The target was bacterial translation initiation factor IF-3, which acts on the small ribosomal subunit. Its site combined a helical stretch, carrying both hydrophobic and charged side chains, with neighbouring strands and a tryptophan-bearing loop.

Target sequence: MEVVVIKEYRINEEIRARKVRLIDEDGKQIGIVDLDEALRIANEKQLDLVEVAAEADPPVCRLMDYGKYRYELKKKMKQSKSKPKGAVVKEIRMRPKIEEHDYRFKLKNIREFLQDGYKVKVSMIFRGRELSYAEDGKGILMKIVEETKDLGRLEWGPRAEGWSISVMLSPK

Starting minibinder, 65 residues: SIPETLQRLLEMLKNASPGELERIYEMFLQFLGDYGKYVNEEDMRVVREFGALYERKKEEAERNQ

Predicted complex (target, then binder):
Amino acid sequence: MEVVVIKEYRINEEIRARKVRLIDEDGKQIGIVDLDEALRIANEKQLDLVEVAAEADPPVCRLMDYGKYRYELKKKMKQSKSKPKGAVVKEIRMRPKIEEHDYRFKLKNIREFLQDGYKVKVSMIFRGRELSYAEDGKGILMKIVEETKDLGRLEWGPRAEGWSISVMLSPK
Amino acid sequence: SIPETLQRLLEMLKNASPGELERIYEMFLQFLGDYGKYVNEEDMRVVREFGALYERKKEEAERNQ
Repeated sequence: MEVVVIKEYRINEEIRARKVRLIDEDGKQIGIVDLDEALRIANEKQLDLVEVAAEADPPVCRLMDYGKYRYELKKKMKQSKSKPKGAVVKEIRMRPKIEEHDYRFKLKNIREFLQDGYKVKVSMIFRGRELSYAEDGKGILMKIVEETKDLGRLEWGPRAEGWSISVMLSPK
Repeated sequence: SIPETLQRLLEMLKNASPGELERIYEMFLQFLGDYGKYVNEEDMRVVREFGALYERKKEEAERNQ
């Protein structure tokens, strides 16, 4: 059974960073700009500002038509309809220094995905010096496992994968 | 032992080629994932040194590409 991993991004007003690394719709780096400027550029081009790498410093955002992206993603999933929902894995990424507001946002998404019957991979990303927070980051992952146990179960983890420690949650 | 393993991984990073950096980082992170709750304050000095060194070496490797 093949596993399809689908990433959900923050867009436009959902983005909380002060500064972002902005990539245009053709993949060209515009540079590091304030969030307000990035939103202005997106509006001028009639595109969405999509936080494709929230874990980067600064977060990486790309201009795209997010509705079209979501439509094409749904179309791709429809073409794989012979695969059960359990073969689709939603991935949620976070950093060990995550603020309470962002934590609650991500937890809400995790809970919704589990309610919808998806597996959820929760990844805690560590960048260099953040290794000092490895135990704290693992603790946050285990808190998420506890706060989702009414909807899901821990399938595996915590497990190091490249630059992250991850857990996999399966719906009950 | 935990201090010995941390120091060995730090030495591996010190001697690493650019192509080895990610593998060694993953080994270090795996060790912290498995044994992090037993790492004491003295050992955390090695963890911080590893993190700082990794950032320097990664930055150097990217400049030379």

All structures and binding effects here were computed, so each is a prediction and none a measurement.

Residues numbered above 100 belong to the target, and the rest to the binder. The binder's second helix (including positions 22–37) reached from F126 and L131 across to W163 and I165, while its third (including 44–64) ran past G128, R129 and S132. Each mutant was built on, and compared with, the best design so far, called the incumbent.

The first mutant was G33E+M44Y+G51Q. The G33 backbone had hydrogen-bonded to K138, M44 had rested on S132, and G51 had grazed G128, R129 and L131. Swapped into the starting design, these substitutions severely impaired predicted binding. No reliable pose emerged. Larger side chains at the two glycine positions may have crowded the interface.

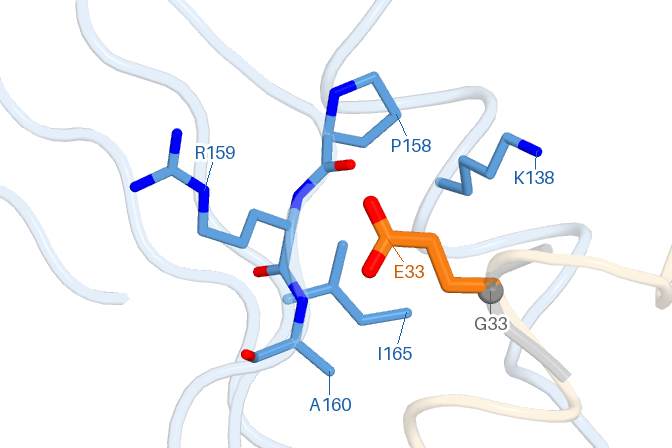
G33E overlaid on the earlier pose, with the old residue gray, the new one orange, and target residues including K138, P158 and I165 blue. The close-ups each come from a single predicted structure, whose polar contacts are dashed; only those that persist from model to model count as bonds in the text.

In Y25L+L32T+R48Q, the original tyrosine had hydrogen-bonded to the F126 and G128 backbones and touched L131 and W163. L32 had contacted L131 and A134, and R48 had skimmed S132. Carrying these substitutions, the modelled complex appeared far less stable than the incumbent. Its geometry was uncertain, possibly because smaller side chains left L131 poorly covered.

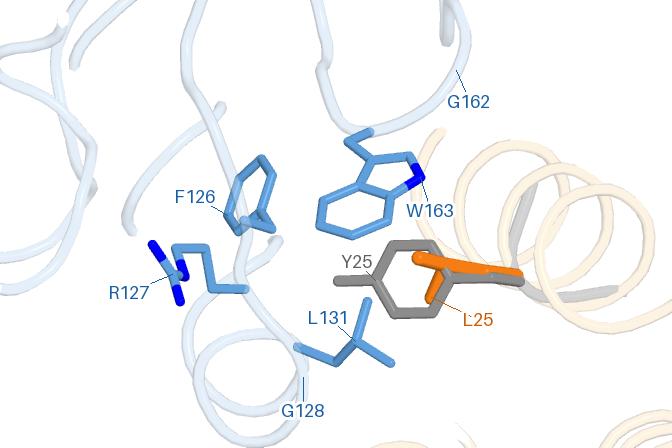
Y25L overlaid on the earlier pose, near target F126, L131 and W163.

E22S+E26W+E55D changed three glutamates. E22 had brushed W163, E26 had hydrogen-bonded to the G162 backbone, and E55 had held R129 through a salt bridge and a bond to its backbone. For this binder, the set greatly helped predicted binding, and it became the incumbent. S22 and W26 both touched W163, and D55 kept the salt bridge while bonding to the backbones of both G128 and R129. Y25 lost its G128 contacts and L29 left L131. The shorter acid perhaps fitted better, although no substitution was isolated.

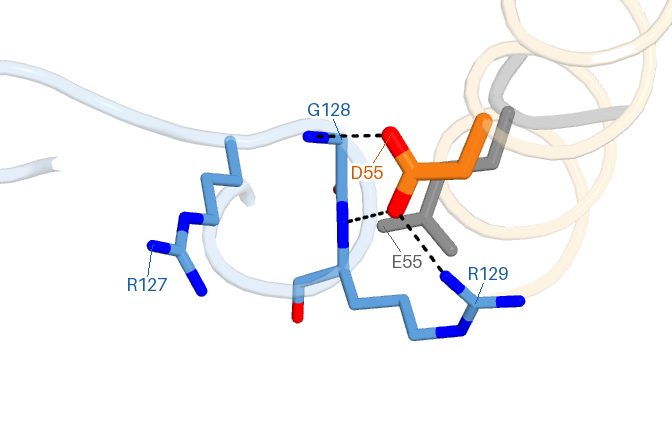
E55D beside target R127, G128 and R129.

V47F+G51E+D55W replaced that aspartate, the nearby glycine, and a valine lying against L131 and S132. Once these were in the sequence, computed affinity was much lower. The binder could not be placed with confidence. Added bulk and loss of the R129 salt bridge were both plausible causes.

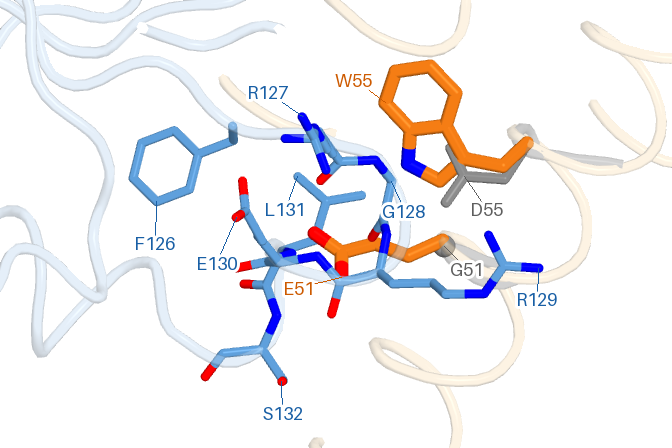
D55W and G51E overlaid on the earlier pose, near target G128, R129 and L131.

Next came L29S+K37N. L29 had nestled among F126, W163, S164 and I165, and the K37 backbone had bonded to E135. The binder bearing this pair was predicted to engage the target far less tightly than the incumbent. No dependable arrangement was found. Since asparagine can make the same backbone bond, losing leucine's hydrophobic packing seemed the likelier cause.

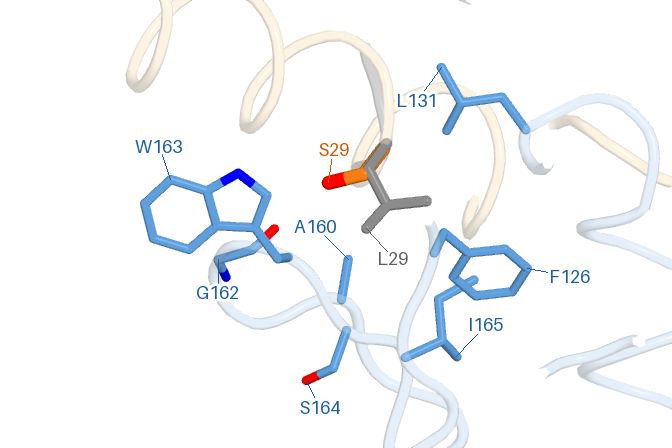
L29S overlaid on the earlier pose, among target F126, W163 and I165.

K37N+F50K+G51Q altered the same partner of E135, a phenylalanine touching L131, and the glycine beside it. Introduced into the incumbent, the changes sharply weakened modelled binding. The contacts remained unresolved, but a charge beside hydrophobic L131, or crowding at 51, could have been responsible.

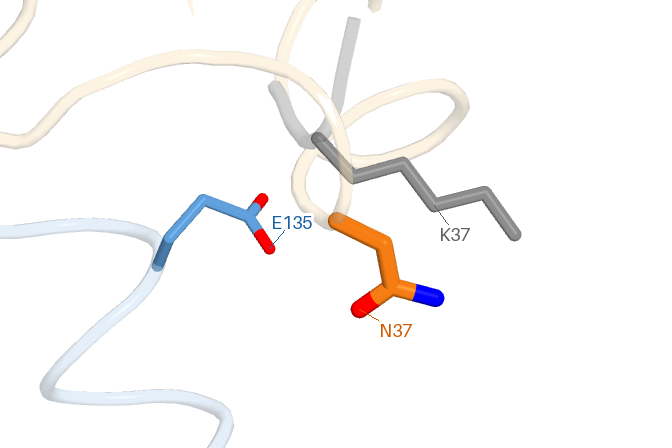
K37N overlaid on the earlier pose, beside target E135.

M44Q+Y54L+D55Y involved the contact of M44 with S132, a hydrogen bond from Y54 to W163, and the hold of D55 on G128 and R129. With these substitutions, the computed complex looked much less stable than the incumbent. It had no trustworthy pose, perhaps because leucine's side chain cannot hydrogen-bond and tyrosine lacks aspartate's charge.

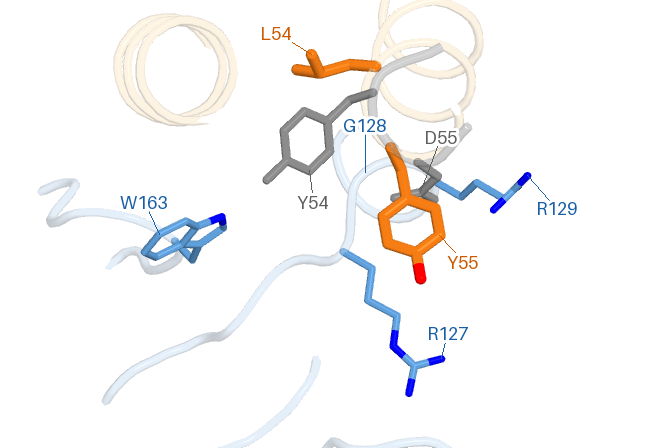
D55Y and Y54L overlaid on the earlier pose, near target G128, R129 and W163.

Before Y25W+V47N, Y25 had bonded to the F126 and R127 backbones and touched W163, and both old residues had contacted L131. The pair strongly hindered this binder's predicted binding. Its placement was uncertain. Tryptophan may have been too large, or asparagine too polar for L131.

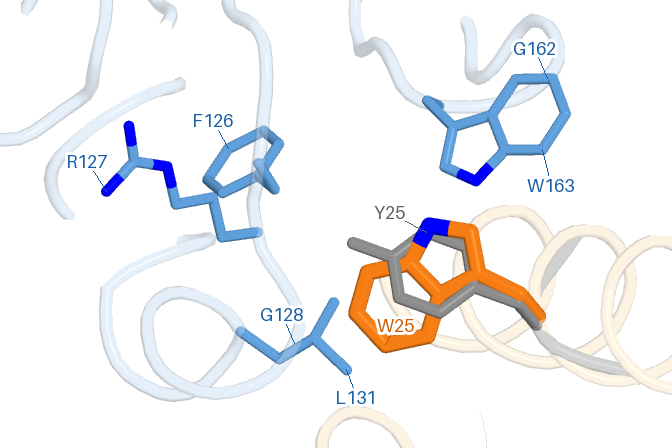
Y25W overlaid on the earlier pose, near target F126, R127 and W163.

F28V+Q30M+L32Y changed two residues resting on L131, F28 and L32, and a glutamine just reaching A160. With all three in place, expected affinity was far lower. No clear binding mode emerged, and a disrupted fit around L131 was one possible reason.

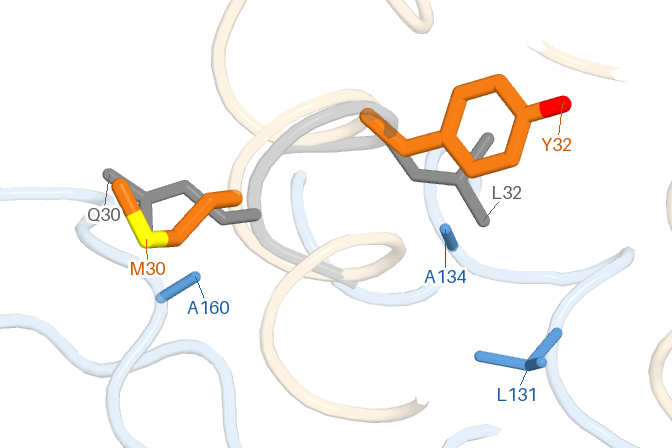
L32Y and Q30M overlaid on the earlier pose, near target L131, A134 and A160.

G33V stood alone, at the glycine whose backbone bonded to K138. The binder bearing it was modelled as engaging the target more tightly than the incumbent, and it was carried forward. V33 kept that bond and reached I165, suggesting that a compact hydrophobic side chain filled unused space. Meanwhile W26 moved from G162 and W163 to A160 and E161, bonding to the A160 backbone, and S22 drew back from W163.

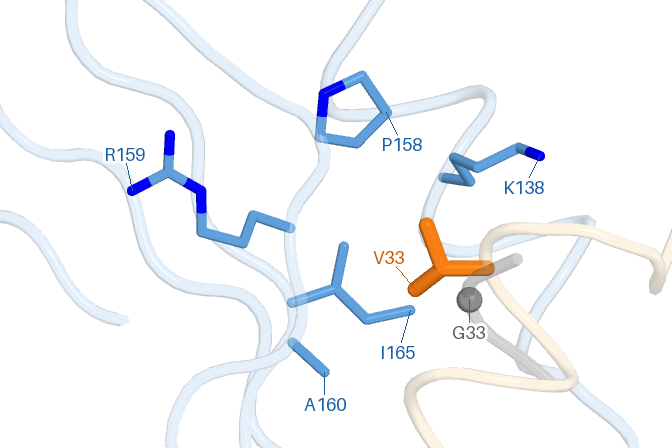
G33V near target K138, P158 and I165.

Y25F+A52E removed the hydroxyl from the tyrosine bonded to F126 and R127, and replaced an alanine without lasting target contact. Swapped into the incumbent, the pair boosted predicted binding, and both were kept. F25 lay against F126, R127, G128, L131 and W163, while E52 made no persistent contact. Ring packing apparently sufficed without the hydrogen bonds, though an indirect contribution from E52 remained possible.

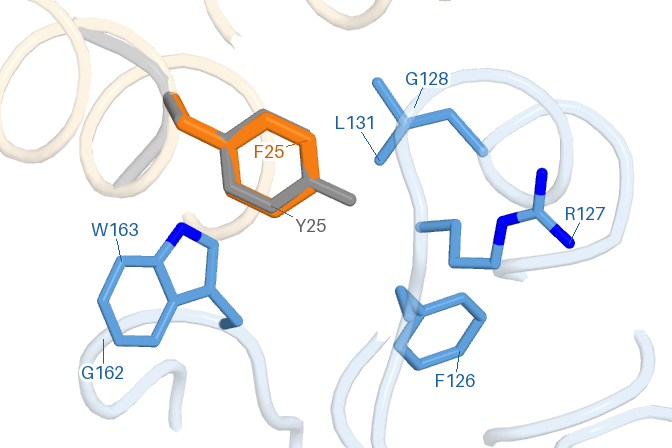
Y25F near target F126, L131 and W163, with the old binder overlaid on the new pose.

F50M exchanged a ring resting on L131 for a flexible chain. Carrying it, the modelled complex appeared less stable than the incumbent. M50 did not stay in contact with the target, suggesting that shape mattered here as well as hydrophobicity.

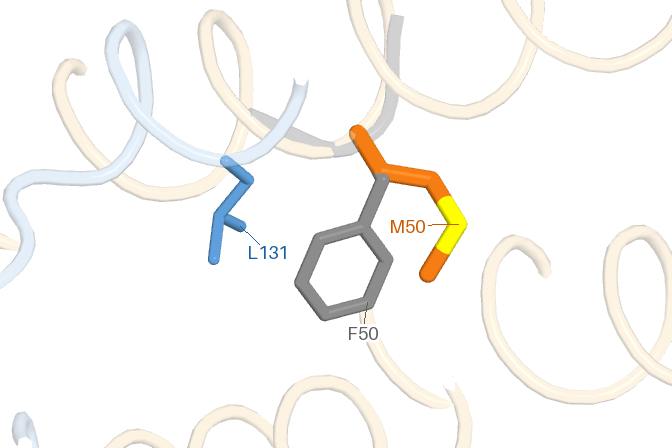
F50M beside target L131.

In L32R+V47F+E62P, L32 had touched L131 and A134, V47 had touched L131, and E62 had lacked a regular partner. For this binder, the combination badly hindered computed binding. R32 lay against A134 and E135, and F47 still met L131, but F25 lost L131 and K37 lost its E135 bond. Arginine may have disturbed the hydrophobic cluster, and proline may have frayed the third helix.

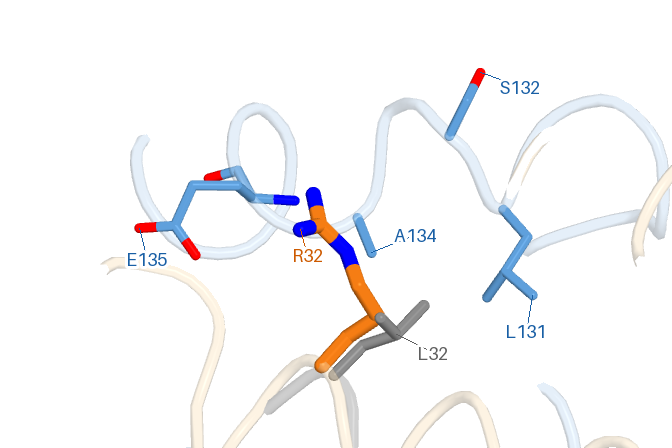
L32R near target L131, A134 and E135.

R23K+F28M+Y35F included just one residue with a consistent target contact, F28 against L131. Once these were in the sequence, predicted affinity was essentially unchanged, and the incumbent stayed. M28 only grazed L131, so close contact there appeared dispensable.

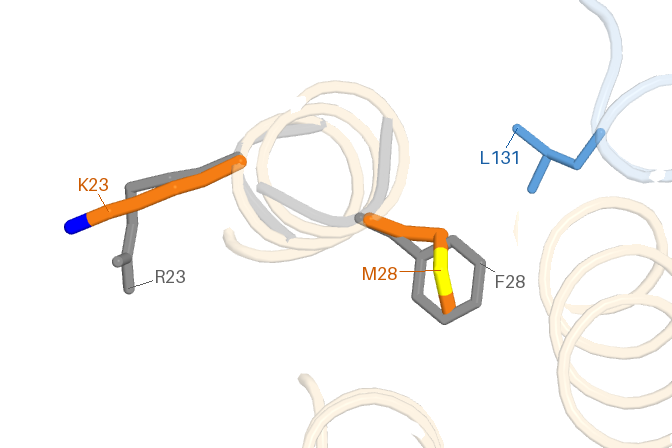
F28M and R23K with target L131.

W26N+N64Q replaced the tryptophan lying along A160 and E161, and an asparagine outside the interface. The binder bearing both was expected to engage the target about as tightly as the incumbent, and was not retained. N26 hydrogen-bonded to the G162 backbone, possibly compensating for the lost bond to A160.

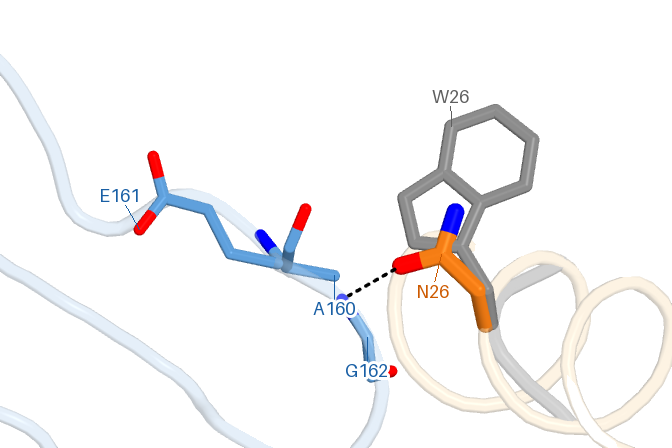
W26N beside target A160, E161 and G162.

R48L changed an arginine that only brushed S132. Placed in the incumbent, it did not appreciably alter predicted binding and was not kept. Leucine made similarly faint contact, consistent with a peripheral position.

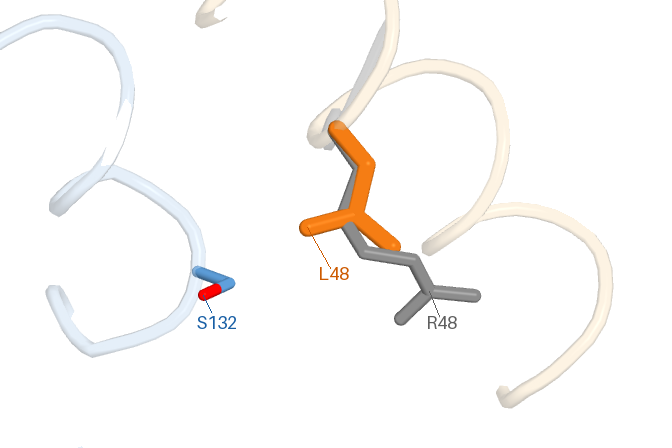
R48L beside target S132.

F28V+L29I+D55L affected F28 on L131, L29 among F126, A160, W163, S164 and I165, and D55 at G128 and R129. Carrying these, the computed complex appeared far less stable than the incumbent. V28 still touched L131, and I29 gained L131 but lost S164 and I165. L55 made neither salt bridge nor hydrogen bonds, and Q30 lost a bond to the A160 backbone. The missing polar interactions and the altered branching at 29 could both have contributed.

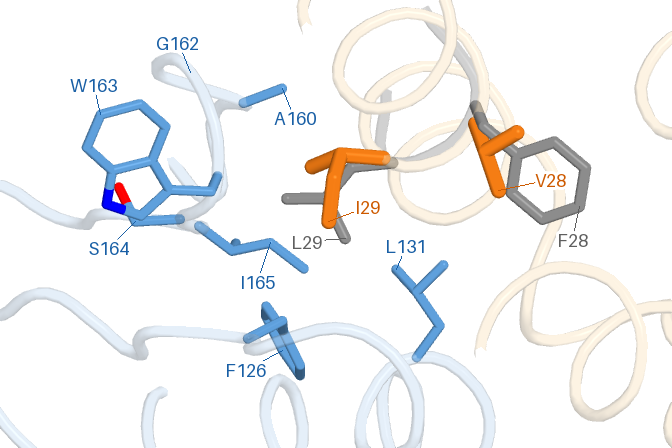
L29I and F28V near target F126, L131, W163 and I165.

F25K replaced the ring surrounded by F126, R127, G128, L131 and W163. For this binder, it greatly hindered predicted binding. K25 bonded to the F126 backbone and touched W163 but gave up the other packing. A slender, charged chain probably could not cover the same surface.

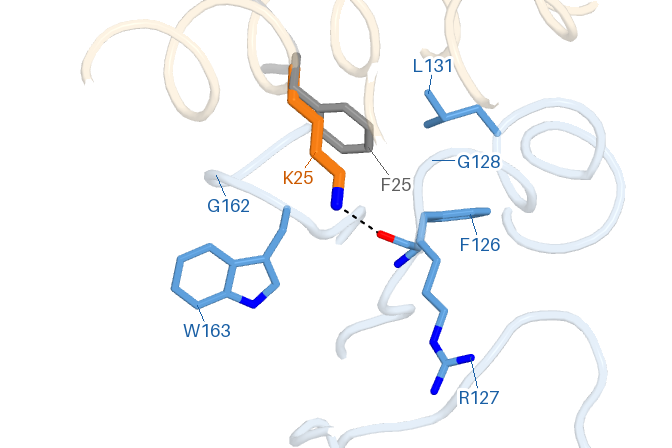
F25K among target F126, L131 and W163.

S22G+W26E changed a serine lightly touching W163 and the tryptophan at A160 and E161. With both in the sequence, modelled affinity was about the same, and the incumbent stood. G22 had no sustained contact, while E26 lay along A160, E161 and G162 and bonded to the G162 backbone. This edge seemed to accept quite different side chains, cautioning against crediting W26 for the earlier gain.

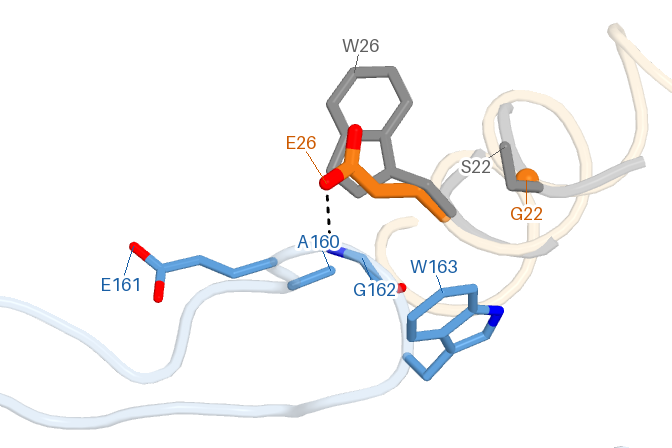
W26E and S22G near target A160, E161, G162 and W163.

The best design overall carried E22S+Y25F+E26W+G33V+A52E+E55D and was predicted to bind far better than the start, with a confidently modelled interface.

Final sequence: SIPETLQRLLEMLKNASPGELSRIFWMFLQFLVDYGKYVNEEDMRVVREFGELYDRKKEEAERNQ

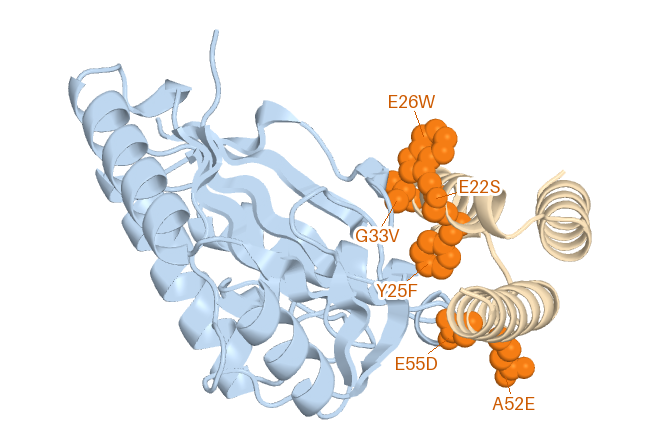
The whole final complex, with the target pale blue, the binder pale orange, and side chains differing from the start as orange spheres.

For this target, the predictions favored a hydrophobic binder face fitted around F126, L131, W163 and I165. Single substitutions gave the clearest evidence: phenylalanine over lysine at 25, phenylalanine over methionine at 50, and valine over glycine at 33. Combined substitutions suggested, less directly, keeping leucine at 29 and 32, valine at 47 and glycine at 51. Beside this face, the favored polar arrangement was a short acid at 55, paired with R129 and the adjacent backbone, and a hydrogen bond from Y54 to W163.

Binder positions 22, 26 and 48 tolerated different side chains, and 28 accepted methionine. The predictions argued against placing charged or polar side chains in the cluster around L131, shrinking L29, enlarging G51 or removing the acid at 55, although most of those changes were seen only in combination with others.